User: The target is a 4Fe-4S ferredoxin from Eubacteriales: MLLLRGTTLTARRKAGGKSTVYVAAKVTKEKCSGCKLCIFTCPDPNVIKFVKANKKVEVDETRCKGCGLCAAVCPKGALAVSSL
The starting nanobody, numbered sequentially along its chain: QVQLVESGGGLVQTGGSLRLSCAASGRTDYIDMMGWFRQAPGKEREFVSSIDIDDGRLFYANSVKGRFTISRDNAKNTVYLQMNSLKAEDTAVYYCAALYEVYDDYDYDDYEIYWGQGTQVTVSS

Predicted starting complex, target first:
């Protein structure tokens, strides 16, 4: 069941994987400046997209592997990896 | 669609300096960001530094702040990485990368990353 907008229950899930904890990067849009550094550093394609309407990024939590590289580089602290 | 050519790598002693260059050619008008990654033997490729092409904002990994400076020559679509106070830990293949905007959805900008072939930097004691 989805509990919150922007905190959608998602899975970084490995087929036959060992983890039952779902983690993904989450964007605090109010902090995001639209600099796209998170997109540049993300190792997986099509995980983080730039939304034209508000000029902020969004994470596809179903594709996110929870590695935290985007959070580490974000100059505004707009991204954090959290359990869902 | 975009070709990136690095130069300036080499062998240098600890405490020395090198300047890397990356020239972009081809369809460069959709490049949003250019920068540098590096990969040491047996390690994952890691972010080093970048420059936003539109507004000139600069970004650095914590491990290189204060030692490396990224800059750009707008007229030539070329970025530079000035590497000072080099350490053995900086030994790696350095890759130029470009964040290329691809429009395939009205609501989103999607991106591809183009990579250069890499240039070796070796820091000896």
């Amino acid at each position: 069941m989805l509990l919150l907008r922007g905190t959608t229950l998602t899975a970084r899930r490995k087929a036959g994987g060992k983890s039952t904890v779902y983690v993904a990067a989450k964007v605090t849009k109010e902090k995001c400046s639209g600099c796209k550094l998170c997109i540049f550093t993300c190792p997986d394609p099509n995980v983080i997209k730039f939304v034209k309407a508000n000029k902020k990024v969004e994470v596809d939590e179903t594709r996110c592997k929870g590695c935290g590289l985007c959070a580490a580089v974000c100059p505004k602290g707009a991204l954090a990896v959290s359990s869902l | 669609q975009v070709q990136l050519v690095e130069s300036g790598g080499g062998l240098v002693q600890t405490g020395g300096s090198l300047r890397l260059s990356c020239a972009a050619s081809g369809r460069t008008d959709y490049i949003d960001m250019m920068g540098w990654f590096r990969q040491a033997p047996g390690k994952e490729r890691e972010f080093v530094s970048s420059i936003d092409i539109d507004d000139g904002r600069l970004f650095y990994a914590n491990s290189v702040k204060g030692r490396f400076t990224i800059s750009r020559d707008n007229a030539k679509n070329t970025v530079y990485l000035q590497m000072n106070s080099l350490k053995a830990e900086d030994t790696a293949v350095y890759y130029c990368a470009a964040l290329y905007e691809v429009y395939d959805d009205y609501d989103y900008d999607d991106y591809e990353i183009y990579w250069g072939q890499g240039t070796q930097v070796t820091v000896s004691s």

Advisor: All structures and outcomes here are computed predictions, with no laboratory measurement behind them.

User: What does A98V+D107N+D110L do in CDR3?

Advisor: Predicted binding is essentially unchanged. Position 98 still only grazes target F40, and N107 keeps the backbone hydrogen bond to target K52. L110 gives up a salt bridge with target K49, suggesting that this charge pair is dispensable. The starting design remains the parent.

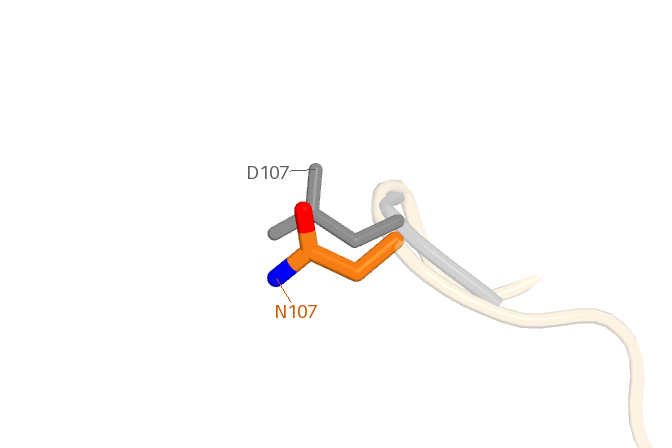
D107N, with no target residue near enough to draw; close-ups show old side chains in gray, new ones in orange and target residues in blue. These views use one predicted model apiece and draw its polar contacts as dashes; the text counts only contacts that most of the models share.

User: And R57T+D107L?

Advisor: The predicted effect is neutral. In CDR2, R57 hydrogen-bonds to target S33 and rests against C35, while T57 makes no lasting contact, at no evident cost. L107 keeps the bond to target K52, which uses only backbone atoms.

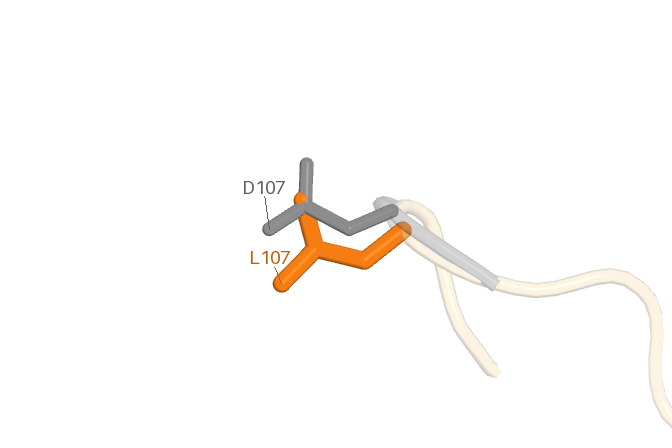
D107L, with no target residue close enough to show.

User: What about E101S+D107P?

Advisor: Predicted binding stays about level. CDR3 position 101 has no stable contact either way. Even proline at 107 preserves the backbone bond to target K52. Since proline has no amide hydrogen, the binder presumably supplies the carbonyl.

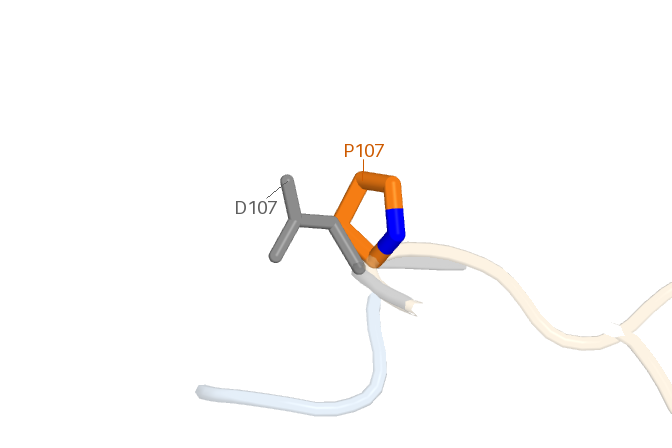
D107P, with no target residue within drawing range.

User: How does G35L+D105E+Y106Q fare?

Advisor: Predicted binding is reduced. CDR3 positions 105 and 106 lose their light touch on target K52. At the end of CDR1, L35 presses on target F40, which glycine only brushed. The pose shifts, and despite new contacts, including a salt bridge from binder D55 to target K55, binder M33 and S50 leave F40 and binder F37 leaves target T41. Leucine may be crowding the space around F40.

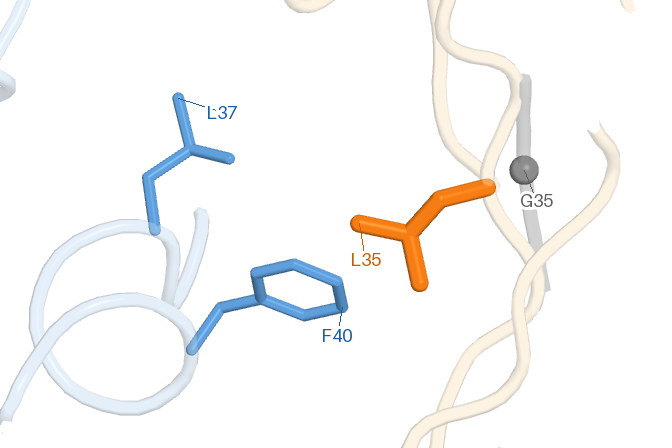
G35L near target L37 and F40, with the old binder laid onto the new pose.

User: What happens with S50T+F59I in CDR2?

Advisor: The predicted effect is negative. T50 lies against target F40 as serine did. F59 spans target C35, L37 and P75, however, and I59 reaches only C35. Binder F37 also loses target T41. This nonpolar patch probably suits a broad ring, though threonine may share the blame.

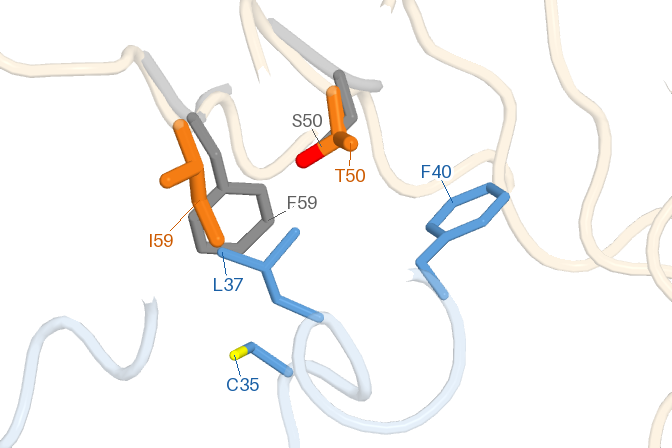
F59I+S50T by target C35, L37 and F40, with the old binder overlaid on the new pose.

User: And R57F+D109W?

Advisor: Predicted binding barely moves. F57 drops arginine's contacts with target S33 and C35. In CDR3, W109 keeps the backbone bond to target F50 and the packing on F50 and K52. Salt bridges from position 109 to target K52 and binder D32 to target K36 disappear, so they may matter little, or the large ring may compensate.

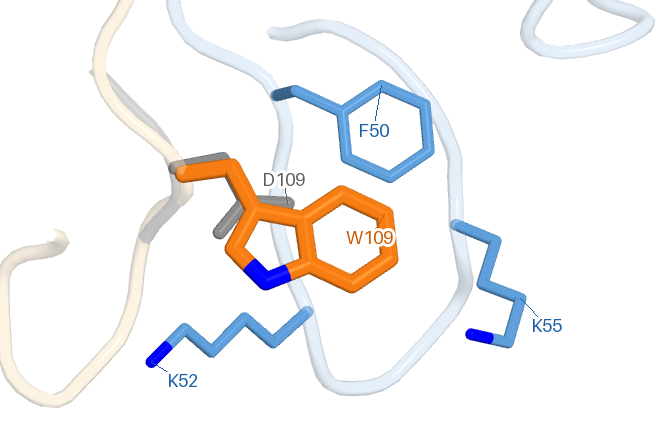
D109W beside target F50, K52 and K55.

User: What does S50L+R57Y+L99F give?

Advisor: Predicted binding is sharply reduced, and the model finds no reliable pose, so the new contacts are unknown. In the parent, S50 and CDR3's L99 both touch target F40. Enlarging them may leave that ring too little room, a likelier cause than the change at 57, which has accepted other residues.

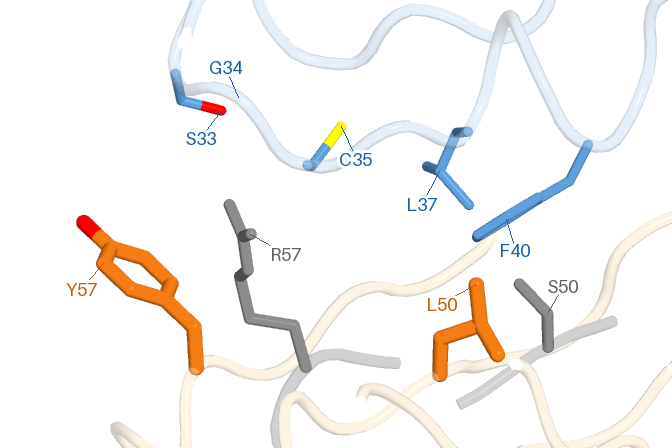
S50L+R57Y with target S33, G34, C35, L37 and F40.

User: What about Y106W+D107N?

Advisor: This variant is predicted to bind much like the parent. W106 only skims target K52, as tyrosine did, so the larger ring finds little to grip. N107 retains its backbone bond to K52.

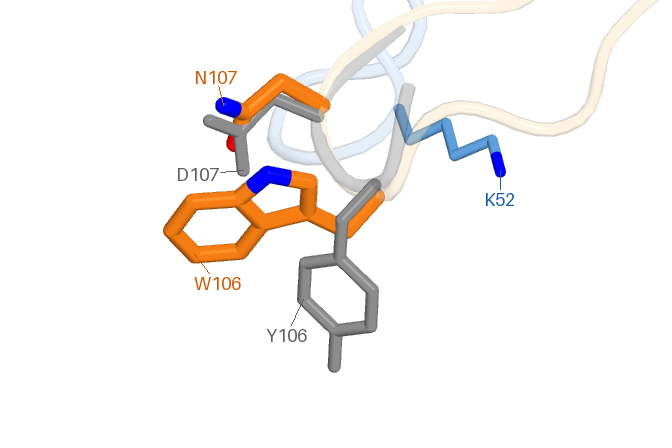
D107N+Y106W next to target K52.

User: How does G35D+L99F+D109A do?

Advisor: The predicted effect is strongly negative, with no trustworthy pose. G35D puts a charge near the nonpolar target F40, L99F adds bulk against the same ring, and D109A removes most of a side chain lying on target F50 and K52. Any of these could contribute.

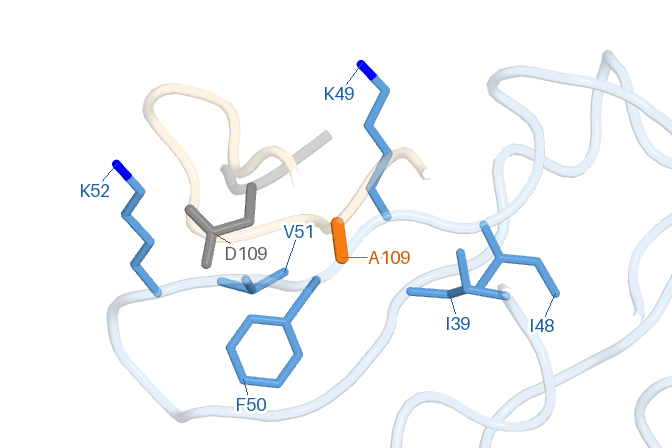
D109A amid target I39, I48, K49, F50, V51 and K52, with the variant laid onto the parent's pose.

User: And G35Q+Y106L+Y108H?

Advisor: Predicted binding falls steeply, and the binder cannot be placed with confidence. In the parent, Y106 is peripheral, but CDR3's Y108 covers target K49 and V51, which a smaller histidine may do less well. Every replacement of G35 so far accompanies a loss, hinting at tight space beside target F40, although none is tested alone.

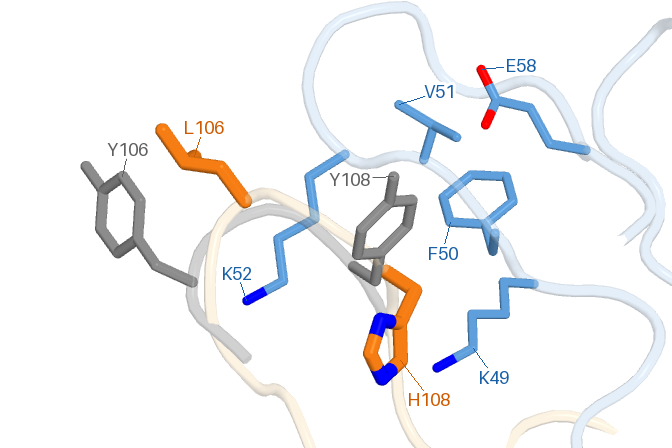
Y108H+Y106L near target K49, F50, V51, K52 and E58, with the variant overlaid on the parent's pose.

User: What comes of A97F+Y103Q+D109Y?

Advisor: A large predicted loss, without a dependable pose. A97, at the base of CDR3, already touches target F40, so phenylalanine could collide with it. Y103Q removes a ring that rests on target K52. D109Y seems less suspect, given that tryptophan fits there.

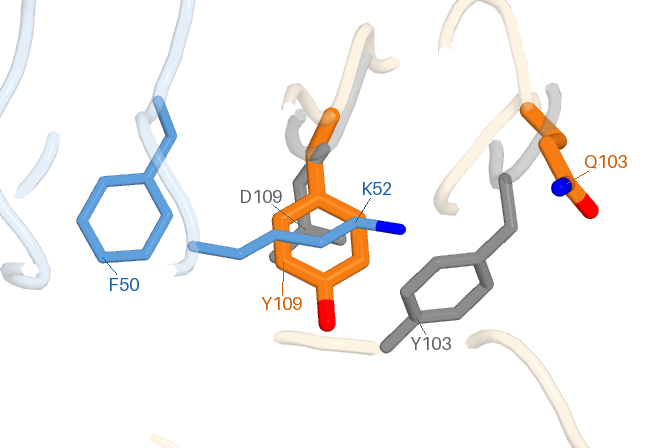
D109Y+Y103Q by target F50 and K52.

User: What about D107Y+D109Y+I113K?

Advisor: Predicted binding is improved, and this variant becomes the parent. Y107 and Y109 keep their backbone bonds to target K52 and F50, and Y109 lies against both residues, without aspartate's salt bridge. Near the end of CDR3, K113 retains isoleucine's packing on target F40 and adds hydrogen bonds to the backbone of F40 and C42. Binder L99 also reaches target I39, while D32 loses its salt bridge to target K36. Lysine's long nonpolar stem and hydrogen-donating tip plausibly suit this spot, but no variant isolates it.

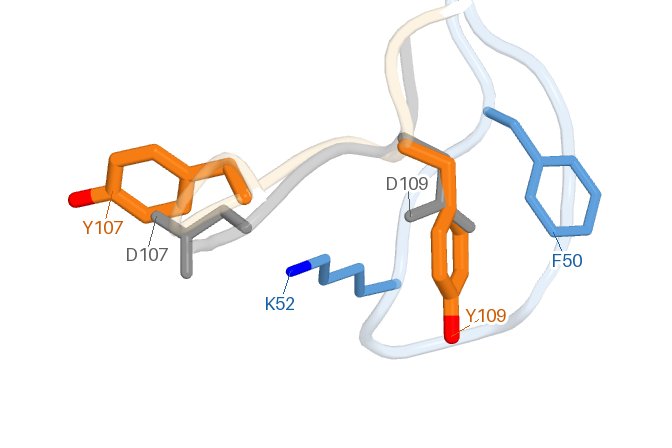
D109Y+D107Y alongside target F50 and K52.

User: How does D104V+Y111R in CDR3 compare with that parent?

Advisor: Predicted binding is greatly reduced. V104 loses the salt bridge that D104 makes with target K52 in this parent. Y111 lies on target K36 and I39, whereas R111 keeps I39 but brings a positive charge close to K36, which probably repels it. Binder D32 regains its salt bridge, yet D105 and Y107 lose their hydrogen bonds to K52 and Y108 leaves target V51, suggesting that the loop loosens.

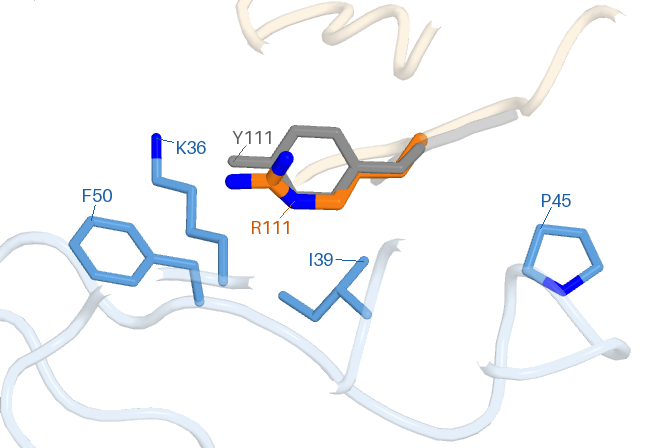
Y111R among target K36, I39, P45 and F50, with the old binder laid onto the new pose.

User: And R57E+D110Y?

Advisor: The predicted effect is positive, so both changes are carried forward. Position 57 scarcely contacts the target before or after. D110 has no persistent contact in this parent, while Y110 settles against target N46 and K49, and binder Y108 gains a hydrogen bond to target E58. The added ring is the more visible explanation, though glutamate could also help against this lysine-rich target.

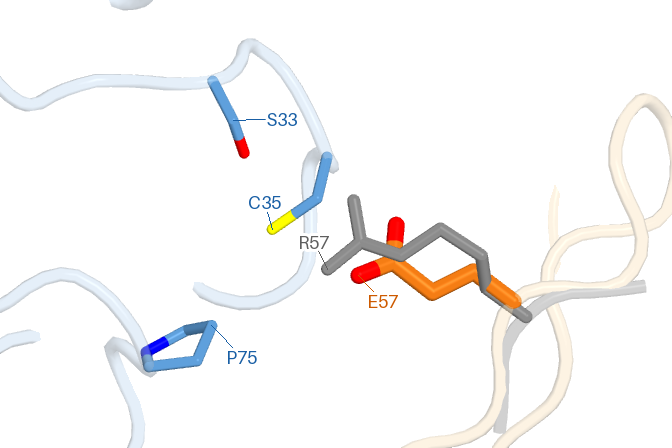
R57E near target S33, C35 and P75.

User: What does Y106V+Y108F+Y111L do?

Advisor: It reduces predicted binding. V106 no longer brushes target K52, and F108 loses target K49, V51 and E58. L111 holds target I39 but gives up K36 and a backbone hydrogen bond with N46. Binder D104, D105 and Y107 also lose their polar links to K52, although Y103 gains one. The tyrosines may help hold the whole loop in place.

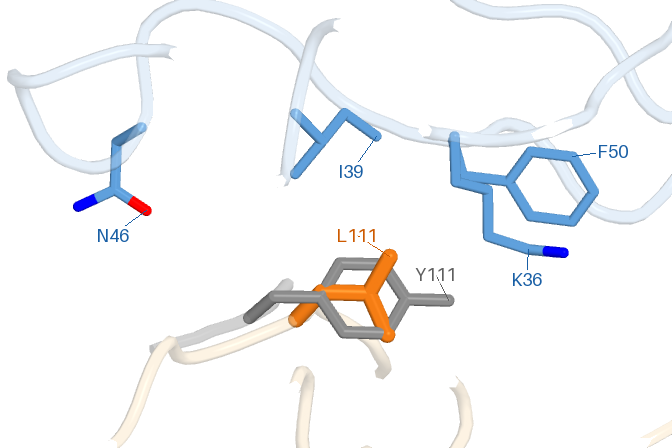
Y111L with target K36, I39, N46 and F50.

User: What about A97N+Y106G+Y110Q?

Advisor: Predicted binding drops a long way. N97 still touches target F40 and G106 still grazes K52, but Q110 only skims target N46 and K49, and binder D105 loses its hydrogen bond to K52. These modest differences do not fully explain so large a drop. A polar group against F40 or a floppier loop might contribute.

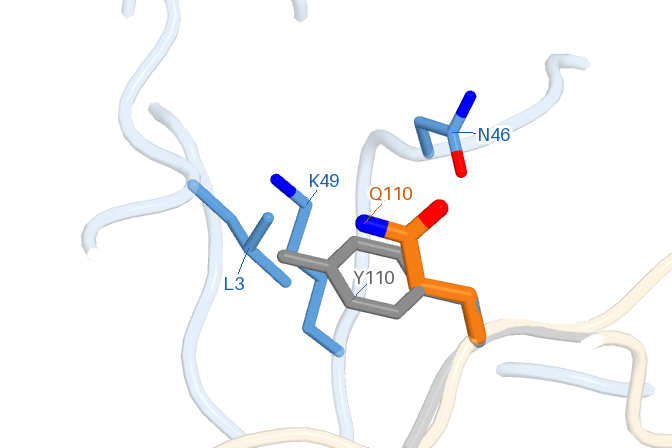
Y110Q beside target L3, N46 and K49.

User: And M34R+D54N?

Advisor: There is no appreciable predicted effect, and the parent stays. CDR1 position 34 has only marginal contact with target F40 either way, and CDR2 position 54 makes no regular contact, so neither change alters much at the interface.

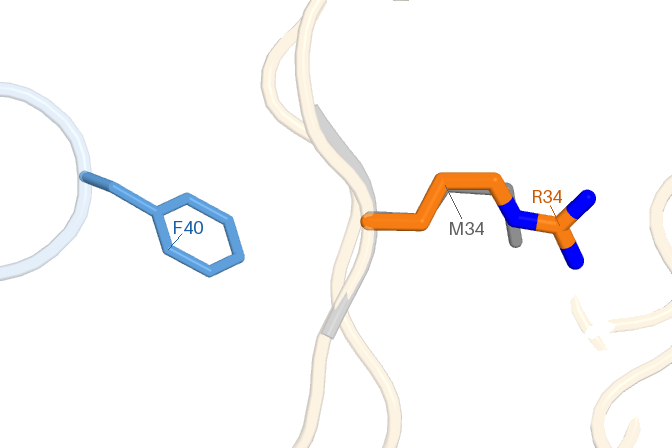
M34R near target F40.

User: How does Y107L+Y108F+Y111V fare?

Advisor: Predicted binding is reduced. L107 keeps the backbone bond to target K52. F108 still covers target K49 and V51, but lacks the hydroxyl to bond with E58. V111 hardly reaches target I39 and loses K36 and N46. Binder Y109 picks up K36 as D32 leaves it. Since 107 has been permissive, the changes at 108 and 111 are the likelier causes.

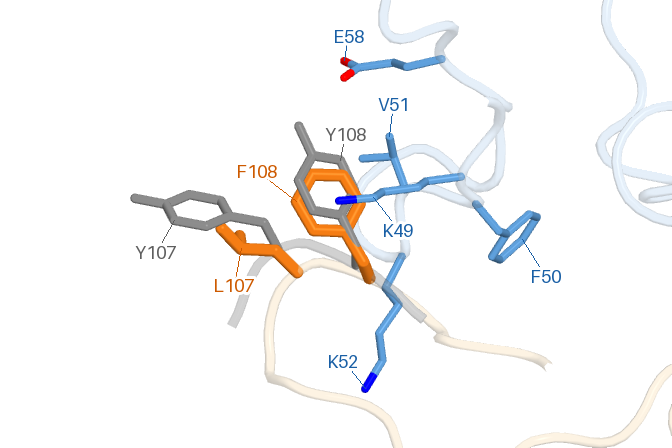
Y108F+Y107L with target K49, F50, V51, K52 and E58.

User: Which design is best overall?

Advisor: The one carrying R57E+D107Y+D109Y+D110Y+I113K. Its predicted binding is far better than that of the start, and the modelled interface is moderately confident.

Its sequence is: QVQLVESGGGLVQTGGSLRLSCAASGRTDYIDMMGWFRQAPGKEREFVSSIDIDDGELFYANSVKGRFTISRDNAKNTVYLQMNSLKAEDTAVYYCAALYEVYDDYYYYYYEKYWGQGTQVTVSS

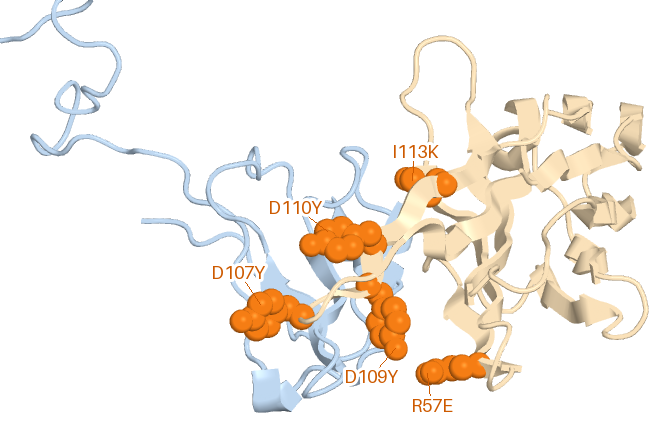
The final complex, with the target pale blue, the binder pale orange and side chains that differ from the start as orange spheres.

User: What does this target want from a binder?

Advisor: The predictions favor a snug pocket for the target's helical F40, lined by binder M33, F37, F47, S50, A97 and L99. They favor keeping G35, S50 and A97 small, and a lysine at 113 that can lie on F40 and reach the target backbone. An aromatic ring at 59 suits target C35, L37 and P75.

Along the target's K49 to K52 strand, they favor backbone pairing through binder 107 and 109, with freedom of side chain at 107, and an acidic D104 facing K52. Tyrosines at 108 to 111 cover nonpolar residues and lysine stems, with Y108 also bonding to target E58. Binder positions 34, 54, 57 and 101 appear tolerant.

The predictions disfavor added bulk or charge inside the F40 pocket, a positive residue at 111 beside target K36, and replacing the rings at 59, 108 or 111 with smaller side chains. Because every variant combines changes, these preferences for individual positions remain inferences.